Substitutions in an antibody Fv modelled against an Immunity protein 40 domain

The target was the Immunity protein 40 domain-containing protein from Deminuibacter soli: MQLMNFYAARIPILGGDIYECTNNVMSSNYDNWYCDKLPGEATDEFLNRSIMKSKNYIEAYQNKDPDKIFFVLVPAI

The starting Fv, numbered sequentially along its heavy (H:) and light (L:) chains, was: VH: QVQLQQSGPELVRPGASVKISCKASGYTSTYLFINWVKQRPGQGLEWIGWILTYNGNTKYNEKFKGKATLTVDKSSSTAFMQLSSLTSEDSAVYFCATLGFNALLYWGQGTTVTVSS VL: DIVMTQAAFSNPVTLGTSASISCRSSKSSNSSKSSRIKYWYLQRPGQSPQLLIYRLSRRFSGVPDRFSGSGSGTDFALRISRVEAEDVGVYYCGQDVDFSATFGTGTKLELK

Here is the predicted structure of the unmutated complex.
């Protein structure tokens, strides 16, 4: 559960990338999502919103073949 | 926090090989595309290739096939680049960087390789 | 193979004025998705490159809003409004084609 690891570590998620695996070769399909910090947003608010946006994006993604589609999170520093 | 830590400078003879390292720390994922980039003194950036830390899959710039070999130690999240048959053309700073949003987001500090006769 | 061309030097700029740095690709990317994957890096003297702009026009986290990216087709540009001393360095454009990175030739930004 990558999202829960980042939440527990208090690391916001800037977004993520989607990769495809075909015949054991990984490639980018260039799909991404982003979560930018809003003006005036508290650190805890950003953390929670970024985790929820990532969860919602992954759950709504149309092609979810777990053998072929991989979601990779981009953490904040 | 996320950091890429590269090995120290190398002074090597022509015809030898050298292996330099890039350790990723602060990541909670095993899916890191570690890219390598060459910069000769006073020159621009050249992409060498990437390696996926999870399974060792690679992609190379054709110019560097036969020159550079990328490997990884998954247990330590450390990527390696070996440069073979060194010439003065290989004297450069070599950077590693992580991929994100299809760009090179977080960069290591660089490793200087000097090939001297 | 894709070649990305930049002028080696910008015209020297006065602090507080604007600068624009252009990049020309010899070809567009080979897919509509990857044609959007264009980025800008700044390398200050003695430092590693740092990402400024990705996906043609998005500022990376922490990059001041005086940096902006734009473009279409094979031409794209970085604009820096209100240039500051810390903006001195070499600017590299780049793009991703088939999960491979290509860098431009670099443009040095100099102050008057």

All structures and binding outcomes described here were computed, not measured.

The first variant combined H:G100K, H:F101L and L:F60Y. In CDR-H3, H:Gly100 grazed the target's Asp17 and Val74 (target residues carry no prefix). H:Phe101 lay against Leu14, Gly15, Gly16, Tyr34 and Val74, with a backbone hydrogen bond to Asp17, while L:Phe60 in CDR-L2 touched Leu14. The calculation strongly disfavored the variant. No reliable complex emerged, so the cause could not be traced, although crowding by lysine and loss of the H:Phe101 ring were both plausible.

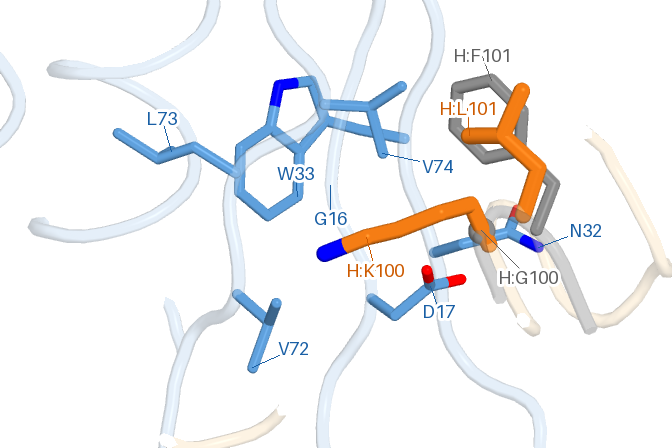
H:F101L and H:G100K near target Asp17, Val72 and Val74, with old side chains gray, new ones orange and target residues blue. Throughout, dashed lines are the polar contacts of just the one model drawn; the description keeps to bonds found in a majority of the models.

The starting design remained the parent for H:N102G in CDR-H3, where the asparagine hydrogen-bonded to Ser28 and rested on Tyr30. The substitution was predicted to be neutral. Glycine only brushed Asp17, and L:Phe99 lost its backbone bond to Tyr30, but H:Tyr31 reached Gln2 and H:Tyr54 reached Phe70. The asparagine's contacts seemed dispensable, or at least replaceable.

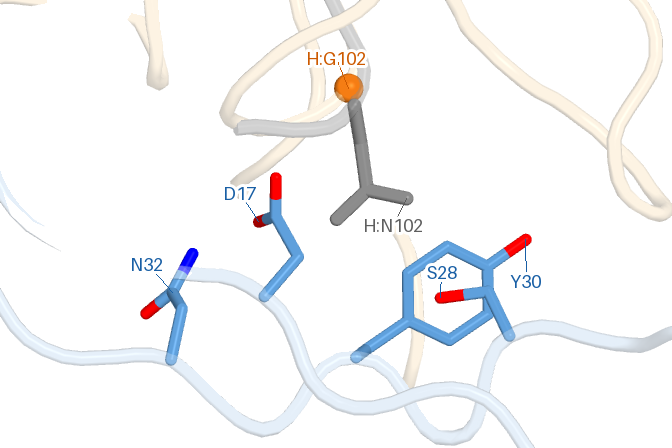
H:N102G with target Asp17, Ser28 and Tyr30.

Next came L:S34R with L:R55N. L:Ser34 in CDR-L1 touched Tyr30, while L:Arg55 in CDR-L2 lay against Tyr34 and hydrogen-bonded to it, to Asn32 and to the Tyr30 backbone. Predicted affinity was about the same. L:Arg34 still met Tyr30, and L:Asn55 kept only the bond to Tyr34, suggesting that the wider network was not essential in this pairing.

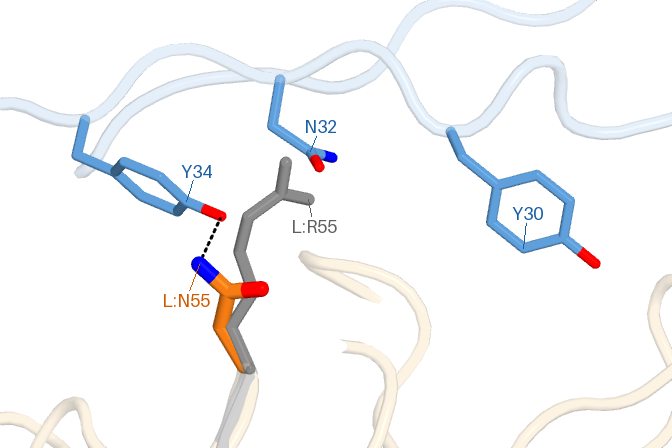
L:R55N with target Tyr30, Asn32 and Tyr34.

L:I37V shortened a CDR-L1 residue that leaned on Tyr30. The calculation showed no clear preference. Valine, also branched and nonpolar, preserved the contact. Neighboring L:Arg36 gained a bond to the Tyr30 backbone and a salt bridge to Asp31 without evident benefit, perhaps because exposed polar groups compete with water.

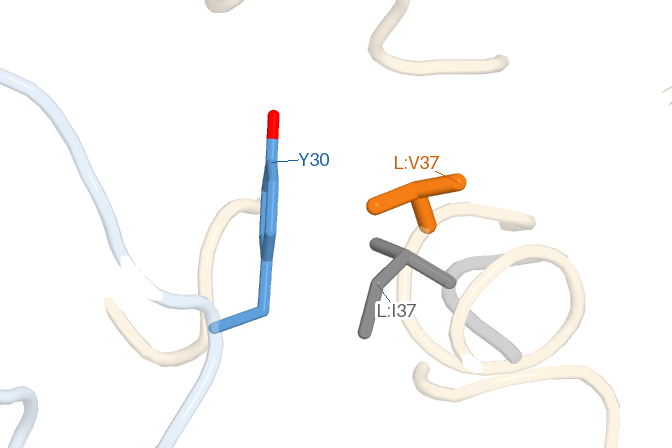
L:I37V beside target Tyr30.

That neighbor, which had no stable target contact in the parent, was replaced in L:R36L. This too was predicted to be neutral. Leucine likewise stayed off the target, which probably explained the indifference. Elsewhere, H:Leu99 met Tyr19 and H:Phe101 left Gly16.

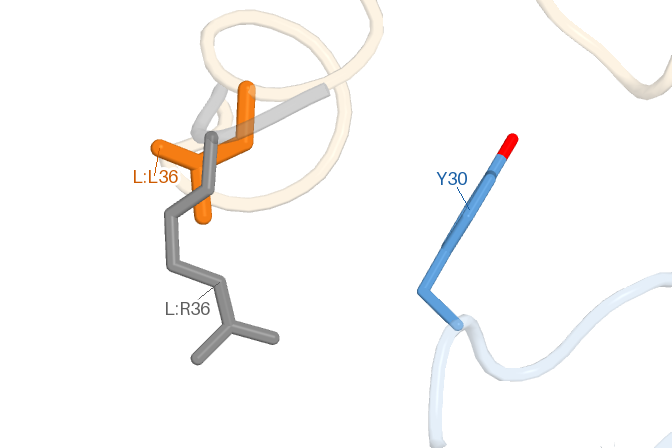
L:R36L near target Tyr30.

Still on the starting design, H:S29N and H:Y31N altered CDR-H1. H:Ser29 had skimmed Gln2, and H:Tyr31 had covered Phe70 and Val72. Predicted affinity was higher, and this variant became the parent. H:Asn29 lightly touched Gln2 and Asn5. H:Asn31 lay against Gln2, bonded to it through its own backbone, and also hydrogen-bonded to the backbone of Phe71. Meanwhile H:Phe33 reached Val72, H:Trp50 reached Met26 and H:Leu99 reached Tyr19, though L:Arg55 lost some contacts. A small amide may have suited the target's strand backbone better than a bulky ring, but neither substitution was tested alone.

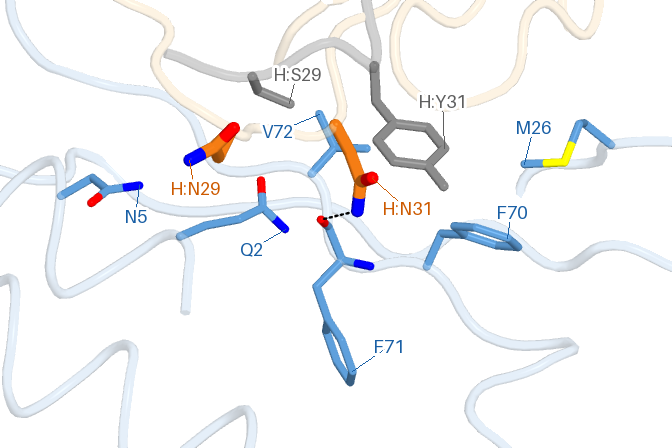
H:Y31N and H:S29N with target Gln2, Asn5, Phe70, Phe71 and Val72.

H:Y106I was then paired with L:R55V. H:Tyr106 in CDR-H3 bonded to the Pro75 backbone and touched Ile77. In this parent, L:Arg55 formed a salt bridge with Asp17, touched Asn32 and bonded to Tyr34. The pair was predicted to be deleterious. H:Ile106 retained Ile77 and L:Val55 rested on Tyr34, but neither side chain could hydrogen-bond. Losing those polar interactions may have been the cost, though the two effects could not be separated.

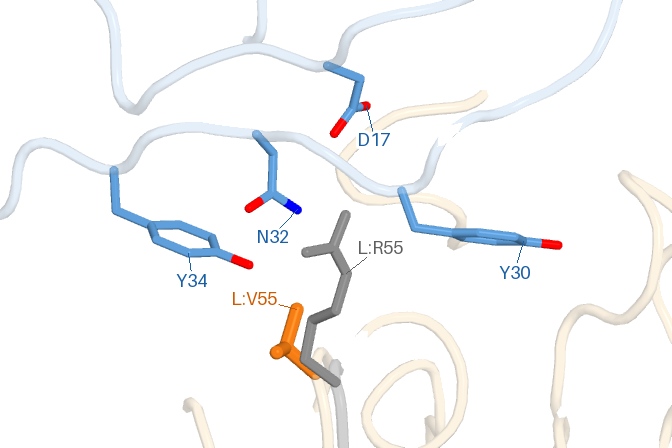
L:R55V with target Asp17, Asn32 and Tyr34.

L:F60W enlarged the CDR-L2 ring that touched Leu14. Predicted affinity hardly moved. Tryptophan made the same contact, so the site apparently had room for a larger ring but offered it nothing more.

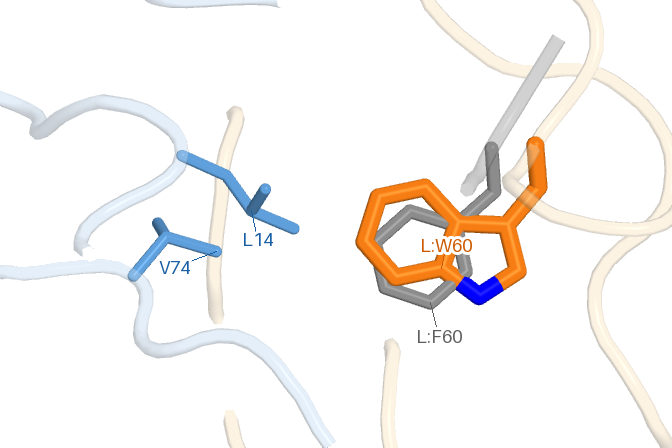
L:F60W with target Leu14 and Val74.

Another variant joined L:R58M to L:F99L. L:Arg58 in CDR-L2 lay on Tyr34 and formed a salt bridge with Asp36, while L:Phe99 in CDR-L3 covered Tyr19, Met26 and Ser27. The calculation neither favored nor disfavored it. Methionine made no lasting contact, whereas leucine kept the phenylalanine's partners. The salt bridge thus appeared expendable, and an aliphatic side chain seemed adequate at L:99.

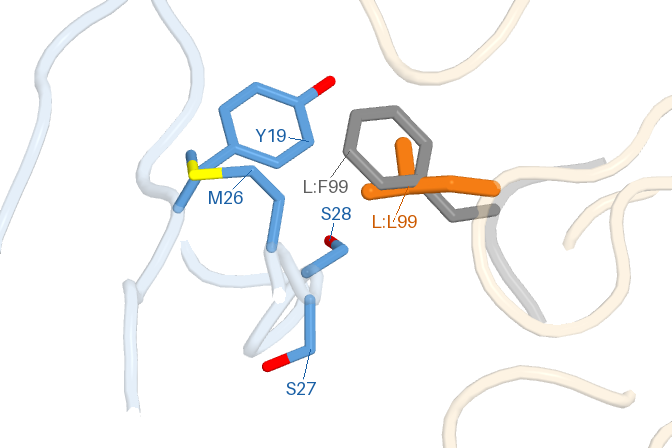
L:F99L with target Tyr19, Met26 and Ser27.

H:Y27L, H:F101Y and L:F60W were tried together. H:Tyr27 in CDR-H1 had touched Pro75, H:Phe101 had sat among Leu14, Gly15, Tyr34 and Val74, and L:Phe60 had met Leu14. Predicted affinity was much lower. Yet H:Leu27 added Phe6, L:Trp60 added Val74, and H:Tyr101 hydrogen-bonded to the backbones of Leu14 and Gly15. Since L:F60W alone had been neutral, suspicion fell on the heavy chain. Burying a hydroxyl in a snug, largely nonpolar site might have cost more than its bonds returned, but H:Y27L could also have contributed.

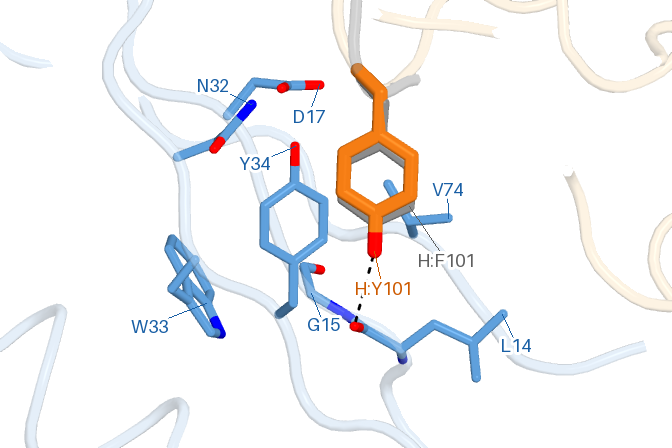
H:F101Y with target Leu14, Gly15, Tyr34 and Val74.

L:F99Y added a hydroxyl to the ring lying over Tyr19, Met26 and Ser27. It was disfavored by the calculation. Tyrosine kept those contacts and bonded to the backbones of Ser27 and Ser28, but H:Asn102 lost Ser28, H:Leu99 lost Tyr19 and L:Arg55 lost its bridge to Asp17. Given that leucine had been tolerated, the hydroxyl probably unsettled its surroundings. New hydrogen bonds did not guarantee a better design.

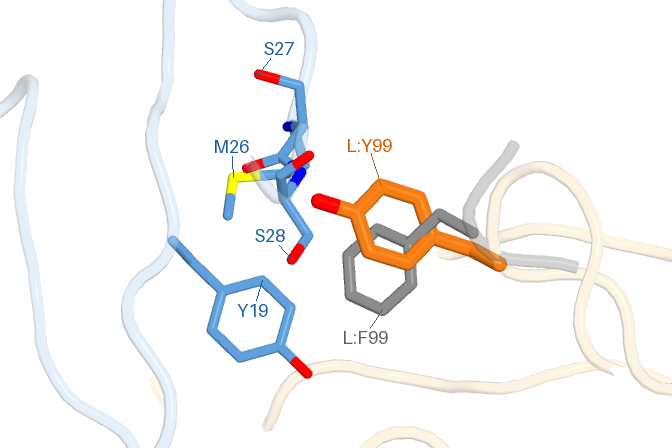
L:F99Y with target Tyr19, Met26, Ser27 and Ser28.

H:F101N by itself replaced the ring seated among Leu14, Gly15, Tyr34 and Val74. The substitution was predicted to be strongly deleterious. The model gave no trustworthy arrangement of the complex, suggesting that this ring was an anchor whose space a small polar side chain could not fill.

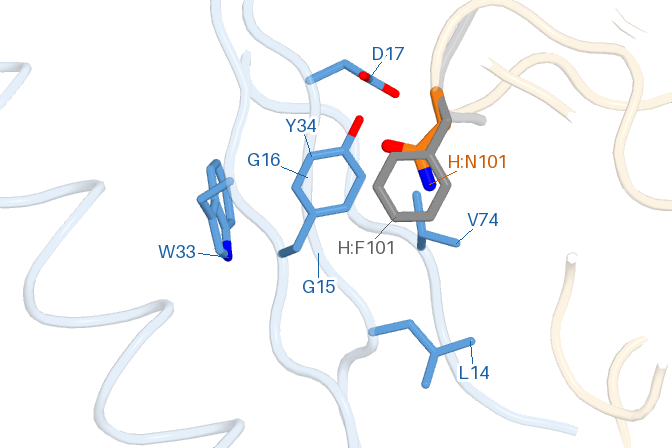
H:F101N with target Leu14, Gly15, Tyr34 and Val74.

In CDR-H1, H:T28P replaced a threonine that touched Asn5 and bonded to it through the backbone. The calculation favored the proline, which was carried forward. It kept both interactions and extended to Phe6 and Ile11. H:Asn29 now touched Phe6 and bonded to the Leu73 backbone, and the H:Thr30 backbone bonded to Gln2. Proline likely supplied nonpolar surface while holding the loop in a shape that fitted the target's N-terminal helix.

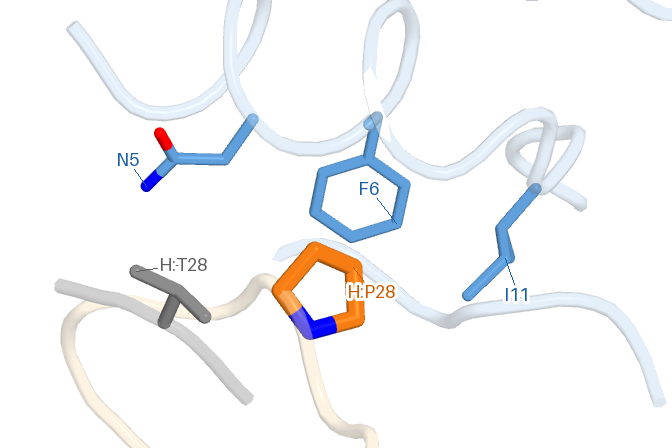
H:T28P with target Asn5, Phe6 and Ile11.

On this new parent, H:G100I put a side chain where glycine had only slight contact with Asp17 and Val74. Predicted affinity fell sharply. Isoleucine pressed against Val74, and CDR-H1 shifted: H:Tyr27 gained contacts, but the hydrogen bonds from H:Pro28, H:Asn29 and H:Thr30 disappeared. Glycine probably allowed a close approach, or a backbone shape, that bulk prevented, which would also fit the earlier lysine variant.

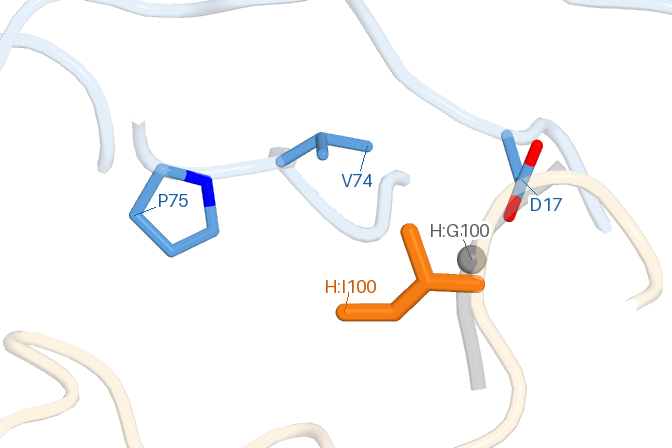
H:G100I with target Asp17, Val74 and Pro75.

H:F101N returned alongside L:R58A, removing both the ring among Leu14, Gly15, Tyr34 and Val74 and the arginine that met Tyr34 and Asp36. The combination was disfavored by the calculation. H:Asn101 bonded to Asp17 but lost the nonpolar contacts, the likeliest cause. L:Ala58 stayed clear of the target, and L:Arg55 took over the bridge to Asp36. The penalty was milder than for H:F101N alone, but the parent also differed, so alanine could not be credited.

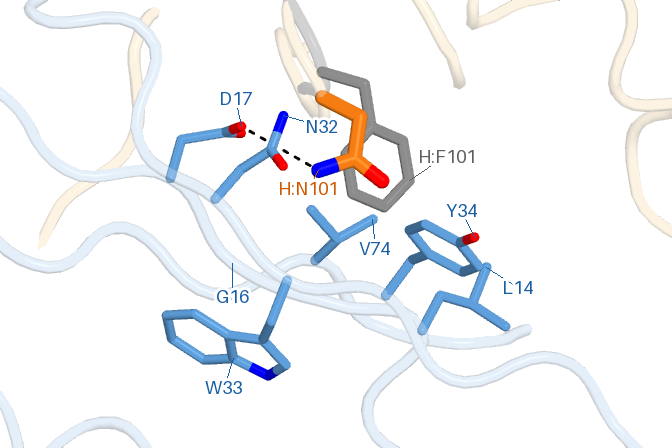
H:F101N with target Leu14, Asp17, Tyr34 and Val74.

H:L52F, H:L105Y and L:V97L were introduced together. H:Leu52 in CDR-H2 had touched Met26, H:Leu105 in CDR-H3 had touched Val74, and L:Val97 in CDR-L3 had no persistent contact. The set was predicted to be beneficial and was kept. H:Phe52 spanned Met26, Phe70 and Val72, and H:Tyr105 spanned Val74, Pro75 and Ile77, while L:Leu97 remained off the target. L:Phe60 gained Ile77 and L:Ser61 gained Leu14, although H:Tyr106 lost its bond to Pro75. Broader coverage of hydrophobic surface by the two rings was the likely reason, but no substitution was isolated.

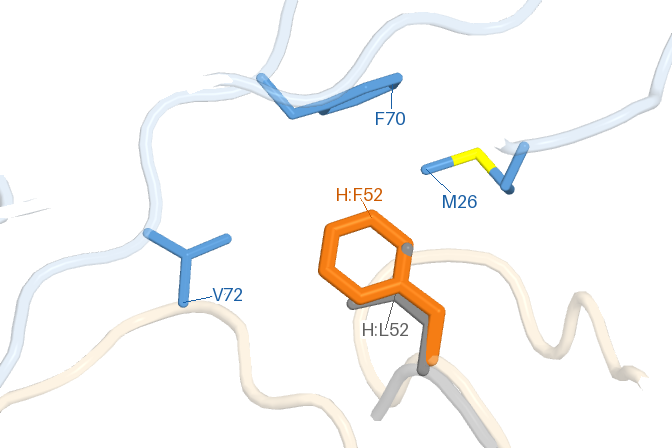
H:L52F with target Met26, Phe70 and Val72.

This variant was the best overall. It carried H:T28P, H:S29N, H:Y31N, H:L52F, H:L105Y and L:V97L, and had a confidently modelled interface and much higher predicted affinity than the starting design.

Its sequence was: VH: QVQLQQSGPELVRPGASVKISCKASGYPNTNLFINWVKQRPGQGLEWIGWIFTYNGNTKYNEKFKGKATLTVDKSSSTAFMQLSSLTSEDSAVYFCATLGFNALYYWGQGTTVTVSS VL: DIVMTQAAFSNPVTLGTSASISCRSSKSSNSSKSSRIKYWYLQRPGQSPQLLIYRLSRRFSGVPDRFSGSGSGTDFALRISRVEAEDVGVYYCGQDLDFSATFGTGTKLELK

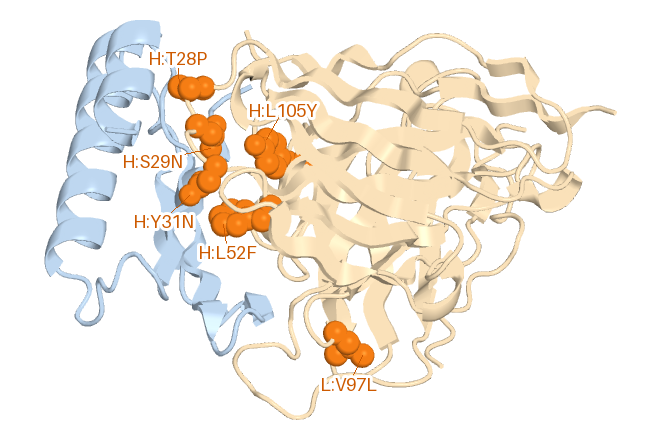
The final complex, with the target pale blue, the binder pale orange and side chains differing from the start as orange spheres.

The predictions favored a binder built around phenylalanine at H:101, seated among target Leu14, Gly15, Tyr34 and Val74, with glycine beside it at H:100. In CDR-H1 they favored proline at H:28 against Asn5, Phe6 and Ile11, and the asparagine pair at H:29 and H:31 bonding to the backbones of Leu73 and Phe71. Aromatic rings at H:52 and H:105, favored as part of a set, covered the hydrophobic patches around Phe70 and Pro75. L:99 suited a nonpolar side chain over Tyr19 and Met26, while the tested changes around Tyr30 and the salt bridge to Asp36 mattered little. The calculations argued against bulk at H:100, a small polar residue at H:101, a hydroxyl at L:99 and possibly at H:101, and making both L:55 and H:106 aliphatic.